# Designing a minibinder against prophage integrase IntA

An arginine projects from a strand of our target, the prophage integrase IntA of Thiothrix winogradskyi, amid a surface rich in lysines. Facing it is an 86-residue helical minibinder. Every structure and outcome here is computed rather than measured, so experiments could tell a different story.

Target sequence: MSLTDVQVRNVKPKDKDYKLSDGKGLFLLVKMNDSKLWRFNYHFQKKEKSLSVGAYSEVSLKMARQKRDEARRLLDEGKDPSLEKRLKKQLNARGRSQLS

Starting binder: DPPPEGELSPLEEAIAALDSVMEDLGREMRRRGLAARMREAMELMEDVLGGLGDEPLLRAMREIATPREYRRFMRAFRRYKRVKAQ

Structure prediction before any mutation:
């Protein structure tokens, strides 16, 4: 089952946190305070893990799917998307320091 | 034709609760001029949720949180670890 842009655009907070699932590990966490956060749940080496994809509406459904699909491609290659994100951040921080 | 809305699993609930505590503490830390330290802690929390290690987050929170704030953080953190171990 997958989401539509209309469903995401019209989502409203409730008196408890809940989710809207897009499938393949991607869901929108809808918090009581009206925060809307894309998360990607996955398994790596038999461990359950979670990755932040970003906040709606800054990250659209299309962008969230692209990020989920990238993370799943890394999993297909035997790479942990969370570790890859940390490594990429470390390389970017190093590059900024070297340019200064 | 299943509905798009769903209840959070126990693990998803624990993650949401930890995130909410971190958001609340973040507002307090920003009021105290600790916004940069708190942004770093939020990044360390993502490492925890990604299974990349806990101790850097624990150390960061011990350094910036009051004892009361640290207890609140630790309750949510321990709930997350307990549920994840199941």
């Amino acid at each position: 089952m997958s989401l539509t842009d209309v469903q995401v655009r019209n989502v409203k907070p409730k008196d408890k946190d809940y989710k809207l699932s897009d499938g393949k590990g991607l869901f929108l966490l809808v918090k009581m305070n009206d925060s809307k956060l894309w998360r990607f749940n996955y398994h790596f080496q038999k461990k359950e893990k979670s990755l932040s994809v970003g906040a709606y509406s800054e990250v659209s459904l299309k962008m969230a799917r692209q990020k989920r699909d990238e993370a799943r491609r890394l999993l297909d290659e035997g790479k942990d998307p969370s570790l890859e994100k940390r490594l990429k951040k470390q390389l970017n921080a190093r590059g900024r320091s070297q340019l200064s | 034709d299943p509905p798009p809305e769903g209840e959070l699993s126990p693990l998803e609930e624990a993650i949401a609760a930890l995130d909410s505590v971190m958001e609340d503490l973040g507002r307090e830390m920003r009021r105290r001029g600790l916004a940069a330290r708190m942004r770093e802690a939020m990044e360390l929390m993502e490492d925890v949720l990604g299974g990349l290690g806990d101790e850097p987050l624990l150390r960061a929170m011990r350094e910036i949180a009051t004892p009361r704030e640290y207890r609140r953080f630790m309750r949510a953190f321990r709930r997350y670890k307990r549920v994840k171990a199941q």

The arginine is the target's R39. Each candidate carries mutations in the binder and is compared with the incumbent, the best design so far.

## Helix 2, its following loop and the end of helix 1

What is your verdict on L52F: a help, a hindrance, or neither? Prediction: a hindrance. In the loop after helix 2, the binder's L52 rests against target S82, L83 and R86. Phenylalanine keeps that packing, but the backbone hydrogen bond to R86 goes, as do helix 2's bonds to target S50 and S52. The ring may fit this spot less well.

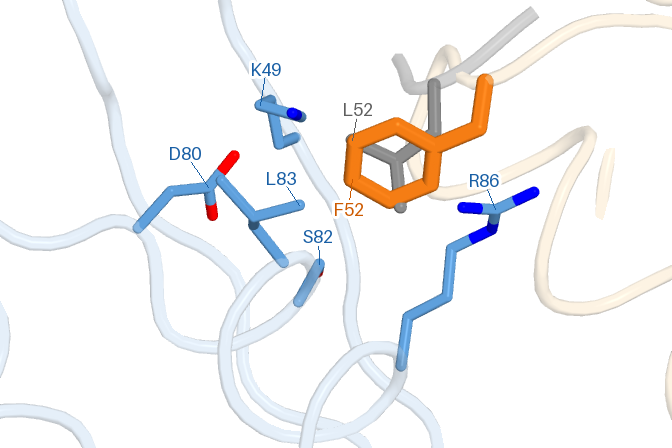
L52F near target S82, L83 and R86, with the old side chain gray, the new one orange and target residues blue. These views use one predicted model apiece and draw its polar contacts as dashes; the text follows the consensus of the predictions, so the two can differ.

Does E23I favour or disfavour binding? Prediction: it disfavours binding. On helix 1, the glutamate forms a salt bridge with target K31 and a hydrogen bond to N33. Isoleucine can make neither, and small gains elsewhere apparently fail to compensate.

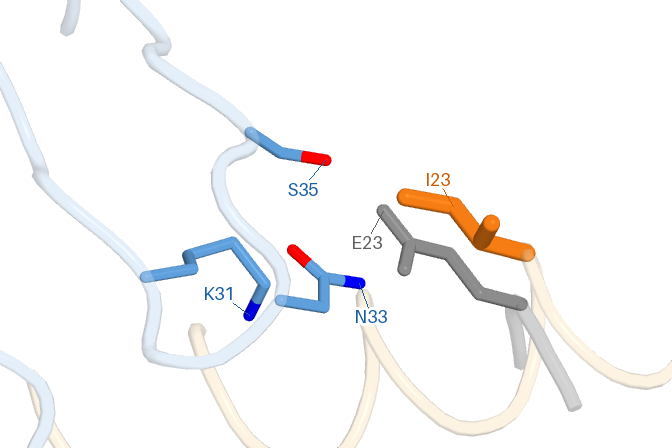
E23I near target K31, N33 and S35.

Would ordering L49E give us a better binder? Prediction: no, a worse one. This helix 2 position pairs backbone to backbone with target S50. Glutamate gains a salt bridge to target R39, but that pairing and neighbouring backbone bonds disappear. The new attraction may pull the segment out of register.

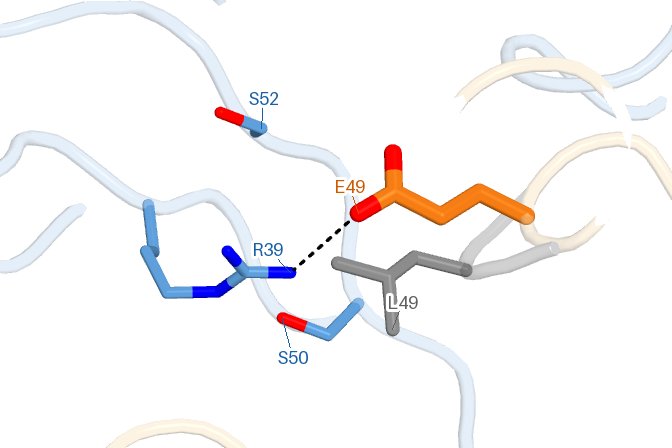
L49E near target R39, S50 and S52, with the old binder overlaid on the new pose.

Is L52V a help, a hindrance, or neither? Prediction: a hindrance. Valine still meets target S82 and R86, but loses L83 and the backbone bond to R86. With larger and smaller replacements both faring worse, leucine's shape seems to matter.

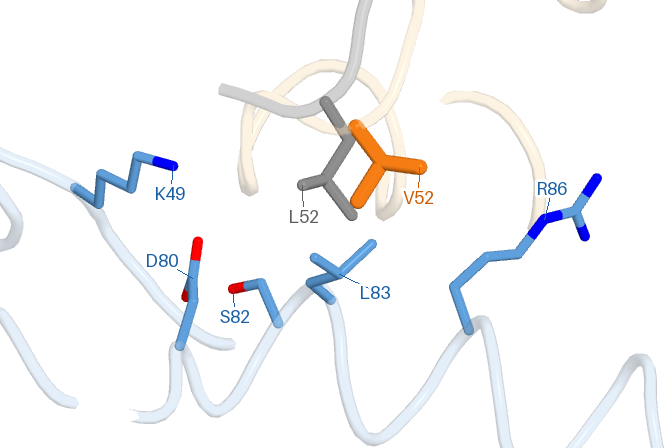
L52V near target S82, L83 and R86.

## The N-terminal loop and the helices facing the strands

Do E12H and E46K together favour or disfavour binding? Prediction: they strongly disfavour it. The candidate has no reliable docked arrangement. The binder's E12, on helix 1, had paired with target K19, and E46, on helix 2, with R39. Removing both acids from a positive surface is a plausible cause, though we cannot divide the blame.

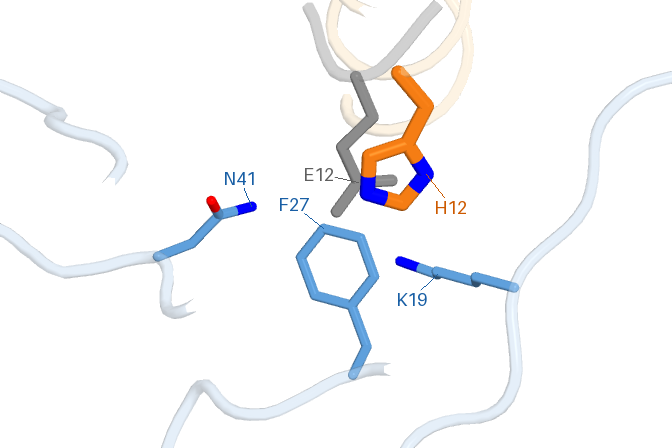
E12H near target K19, F27 and N41, overlaid on the incumbent's pose.

Would E7R give us a better binder? Prediction: no, an equivalent one, so the incumbent stays. The loop glutamate's salt bridge with target K16 disappears, and arginine only grazes K19. That bridge appears dispensable.

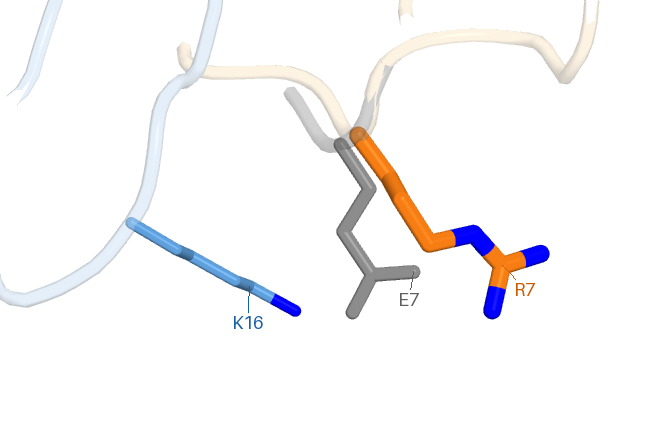
E7R near target K16.

What is your verdict on E5D with L52V? Prediction: a hindrance. The shorter acid in the N-terminal loop keeps target K14 and Y18 but loses L20, while valine again misses L83. Since L52V is unfavourable alone, we learn little about E5D.

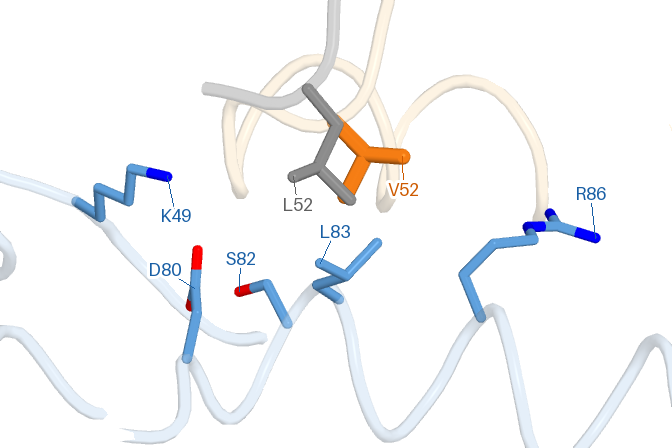
L52V in this double mutant, near target S82, L83 and R86.

Does P2F with E46Q favour or disfavour binding? Prediction: it disfavours binding. Near the binder's N terminus, F2 gains a backbone hydrogen bond to target Q7. Glutamine at 46 still lies against target S52, but loses the bond to its backbone and, being uncharged, the salt bridge with R39.

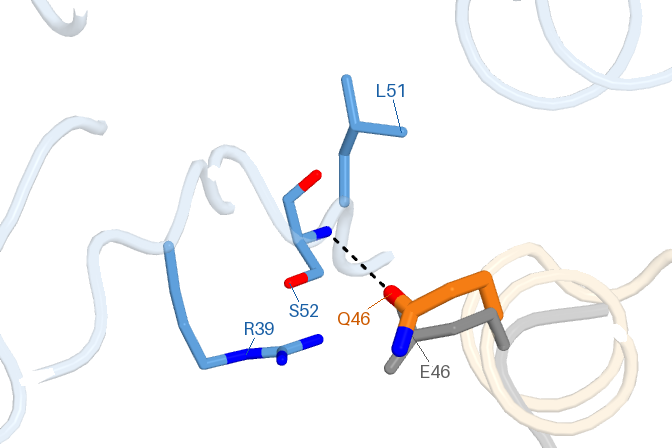
E46Q near target R39, L51 and S52.

Would P2F alone be worth ordering? Prediction: no, it is an equivalent binder and is not kept. Proline merely brushes target M1, and phenylalanine merely brushes Q7. This points to E46Q as the source of the previous setback.

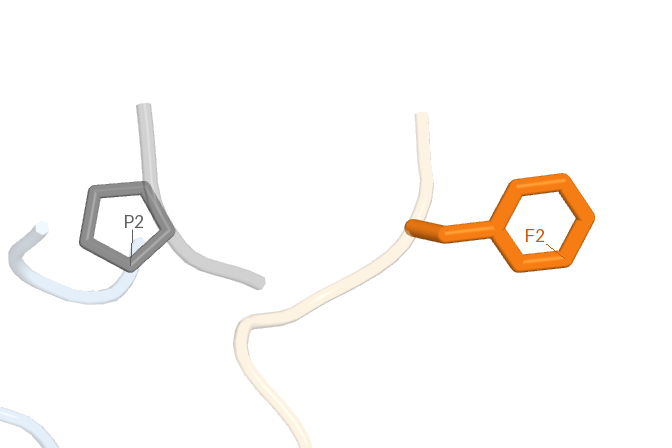
P2F with the old binder overlaid on the new pose, and no target residue close enough to draw.

Are L8V and S20H together a help, a hindrance, or neither? Prediction: a large hindrance. The binder's L8, just before helix 1, nestles among target D17, Y18, K19 and L29, whereas valine reaches only Y18. On helix 1, histidine loses serine's hydrogen bond to target K31, and A16 leaves target L29. Either mutation could be responsible.

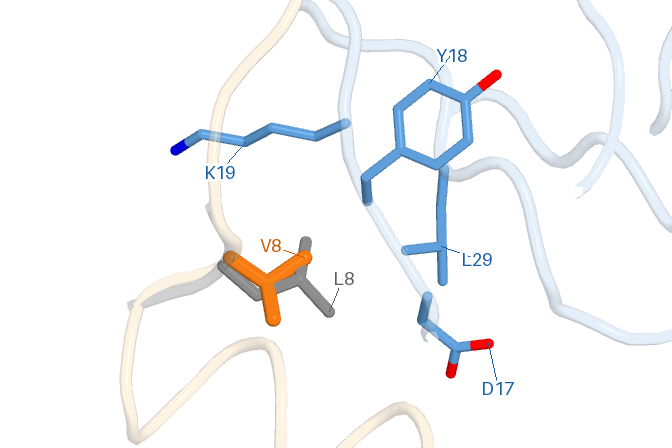
L8V near target D17, Y18, K19 and L29.

Does L11V favour or disfavour binding? Prediction: it favours binding, and this candidate becomes the incumbent. Leucine, early in helix 1, lies against target E48, while valine makes no lasting contact. The contacts do not explain the gain, though withdrawing a greasy group from beside a charge might help.

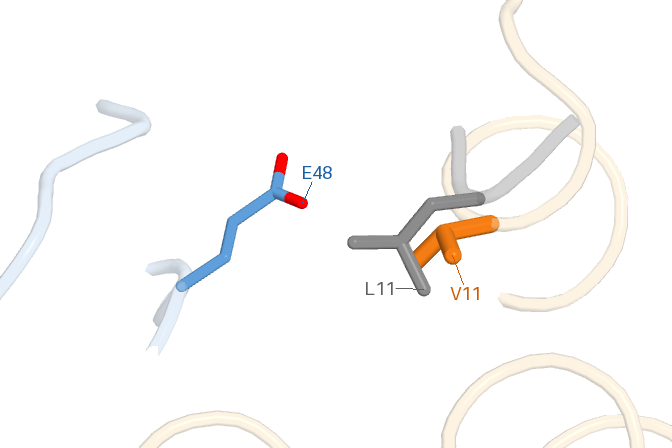
L11V near target E48.

Would adding E12R give us a better binder? Prediction: no, a far worse one, with no dependable pose. The glutamate had packed against target K19 and F27, formed a salt bridge with K19 and hydrogen-bonded to N41. Arginine brings bulk and a like charge to that lysine. Both candidates lacking E12 fare badly, suggesting that this acid is an anchor.

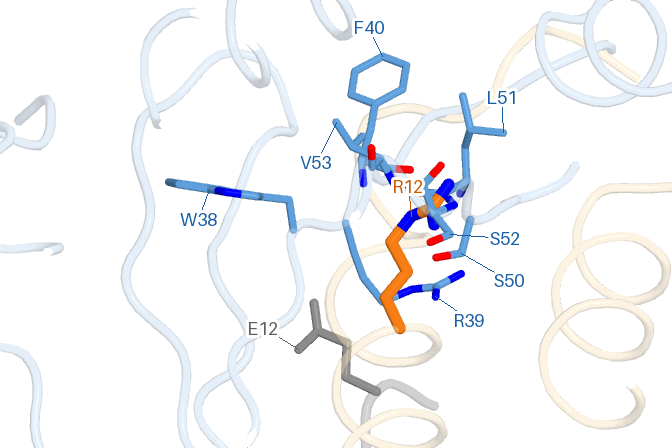
E12R overlaid on the incumbent's pose, with target residues including W38, R39, F40 and S50 to V53.

## Along the faces of helices 1 and 2

What is your verdict on L44H with D47N? Prediction: neither help nor hindrance, and the pair is not kept. Both sit on helix 2. In the incumbent, L44 grazes target R86 and D47 forms a salt bridge with it. Histidine makes no stable contact and asparagine only skims R86, so this bridge seems expendable.

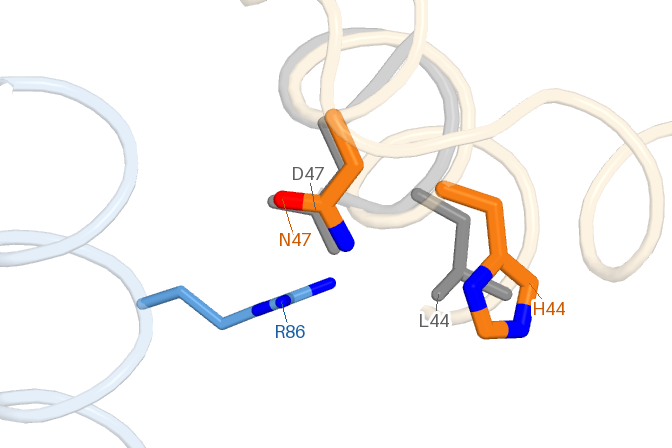
D47N and L44H near target R86.

Does D47F favour or disfavour binding? Prediction: it strongly disfavours binding, and no trustworthy pose emerges. Because the candidate with asparagine tolerates losing the bridge to target R86, the likelier trouble is a large, greasy ring in a polar spot.

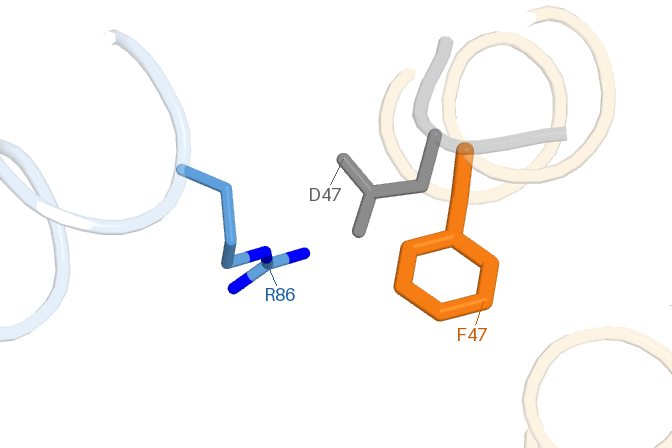
D47F near target R86, overlaid on the incumbent's pose.

Would A16L give us a better binder? Prediction: no, a far worse one. Alanine on helix 1 sits against target L29. Leucine touches D17 as well, but the binder's S20 and E23 lose their hydrogen bonds to target K31 and S35, respectively. The extra bulk probably wedges the helix away.

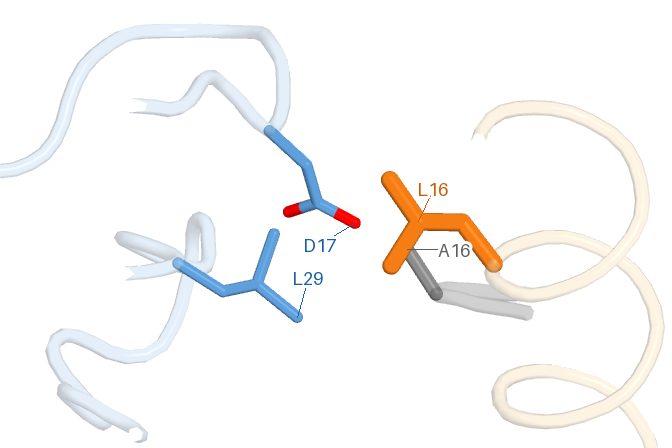
A16L near target D17 and L29.

Is E46F a help, a hindrance, or neither? Prediction: a large hindrance. The ring lies against target S52 but cannot bond to its backbone or pair with R39. The binder's I15 also leaves R39, and E23 loses target K31 and S35. Every replacement at 46 removes the negative charge and every such candidate suffers, which argues for an acid here.

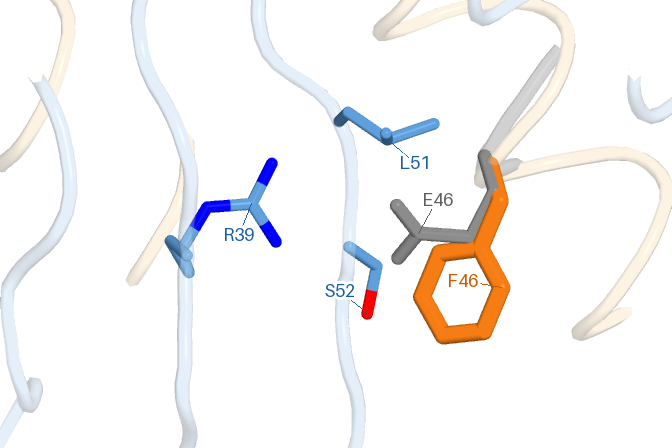
E46F near target R39, L51 and S52.

## The N-terminal loop and the backbone pairing at helix 2

Do E7D and L49Y together favour or disfavour binding? Prediction: they favour it, and both join V11 in the new incumbent. Position 7 only grazes target K19, before and after. Tyrosine keeps the backbone pairing with target S50 that glutamate lost, while the binder's D19 loses target K31 and E23 loses S35. These contacts do not account for the improvement, and neither mutation can be credited alone.

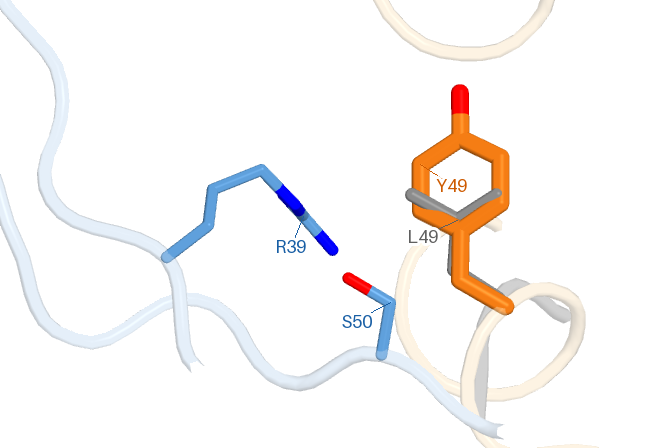
L49Y near target R39 and S50.

Would L8Y give us a better binder? Prediction: no, a far worse one, without a convincing pose. Leucine fills the space among target D17, Y18, K19 and L29. Tyrosine may be too large for it, just as valine seemed too short.

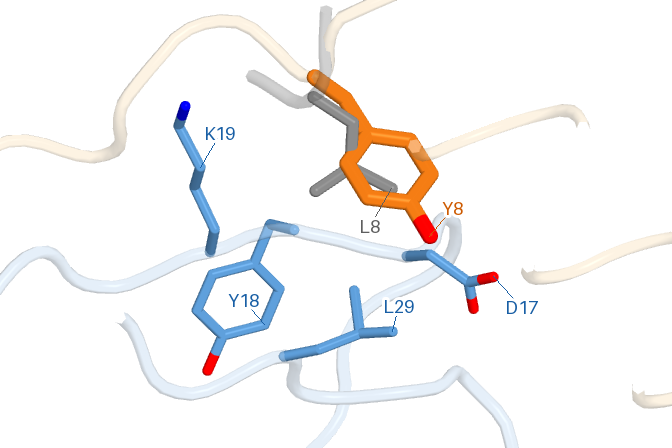
L8Y near target D17, Y18, K19 and L29.

What is your verdict on P4E with V11L? Prediction: a large hindrance. Glutamate keeps the loop's backbone bond to target S21 but gives up proline's packing against L3, and may loosen the loop. Leucine returns to target E48. The binder's D7 gains a salt bridge to target K16, while E23 loses its bridge to K31. Undoing L11V plausibly contributes, but the effects are not separated here.

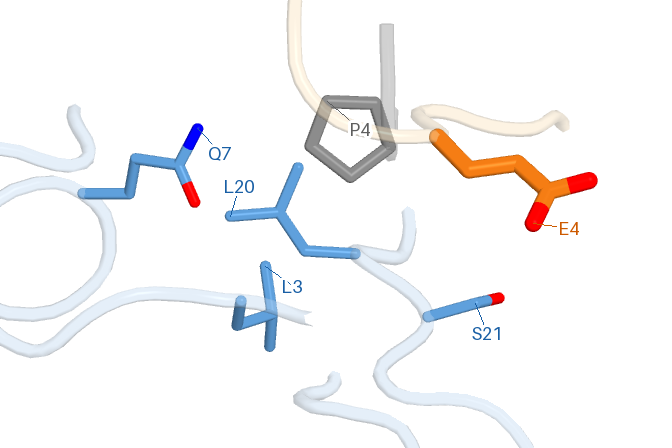
P4E near target L3, Q7, L20 and S21.

## The whole interface

The best design carries E7D, L11V and L49Y. It is predicted to bind far better than the starting design, and its modelled interface is a confident one.

Final binder: DPPPEGDLSPVEEAIAALDSVMEDLGREMRRRGLAARMREAMELMEDVYGGLGDEPLLRAMREIATPREYRRFMRAFRRYKRVKAQ

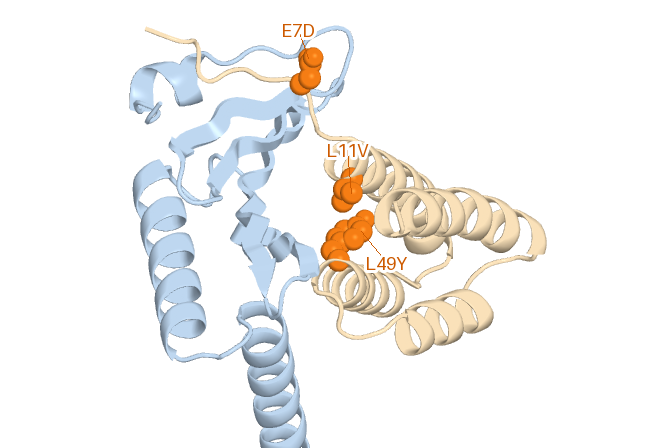
The final complex, with the target pale blue, the binder pale orange and side chains that differ from the start as orange spheres.

So what does this target want? The predictions favour well-placed acids: binder E12 at target K19 and N41, E46 at R39 and S52, and E23 at K31. They favour leucine at binder position 8, against target D17 to K19 and L29, and at 52, against S82, L83 and R86. Position 16 does better with small alanine, position 11 with valine, and position 47 seems to suit a compact polar side chain.

The backbone matters too. The best design keeps binder P4 and G6 paired with target S21 and K19, and Y49 and G50 bonded to target S50 and K49. Binder positions 2 and 7 look more permissive.

The predictions argue against removing the acids at 12, 23 or 46, adding bulk at 8, 16 or 47, resizing the leucine at 52, or trading the backbone pairing at 49 for another salt bridge.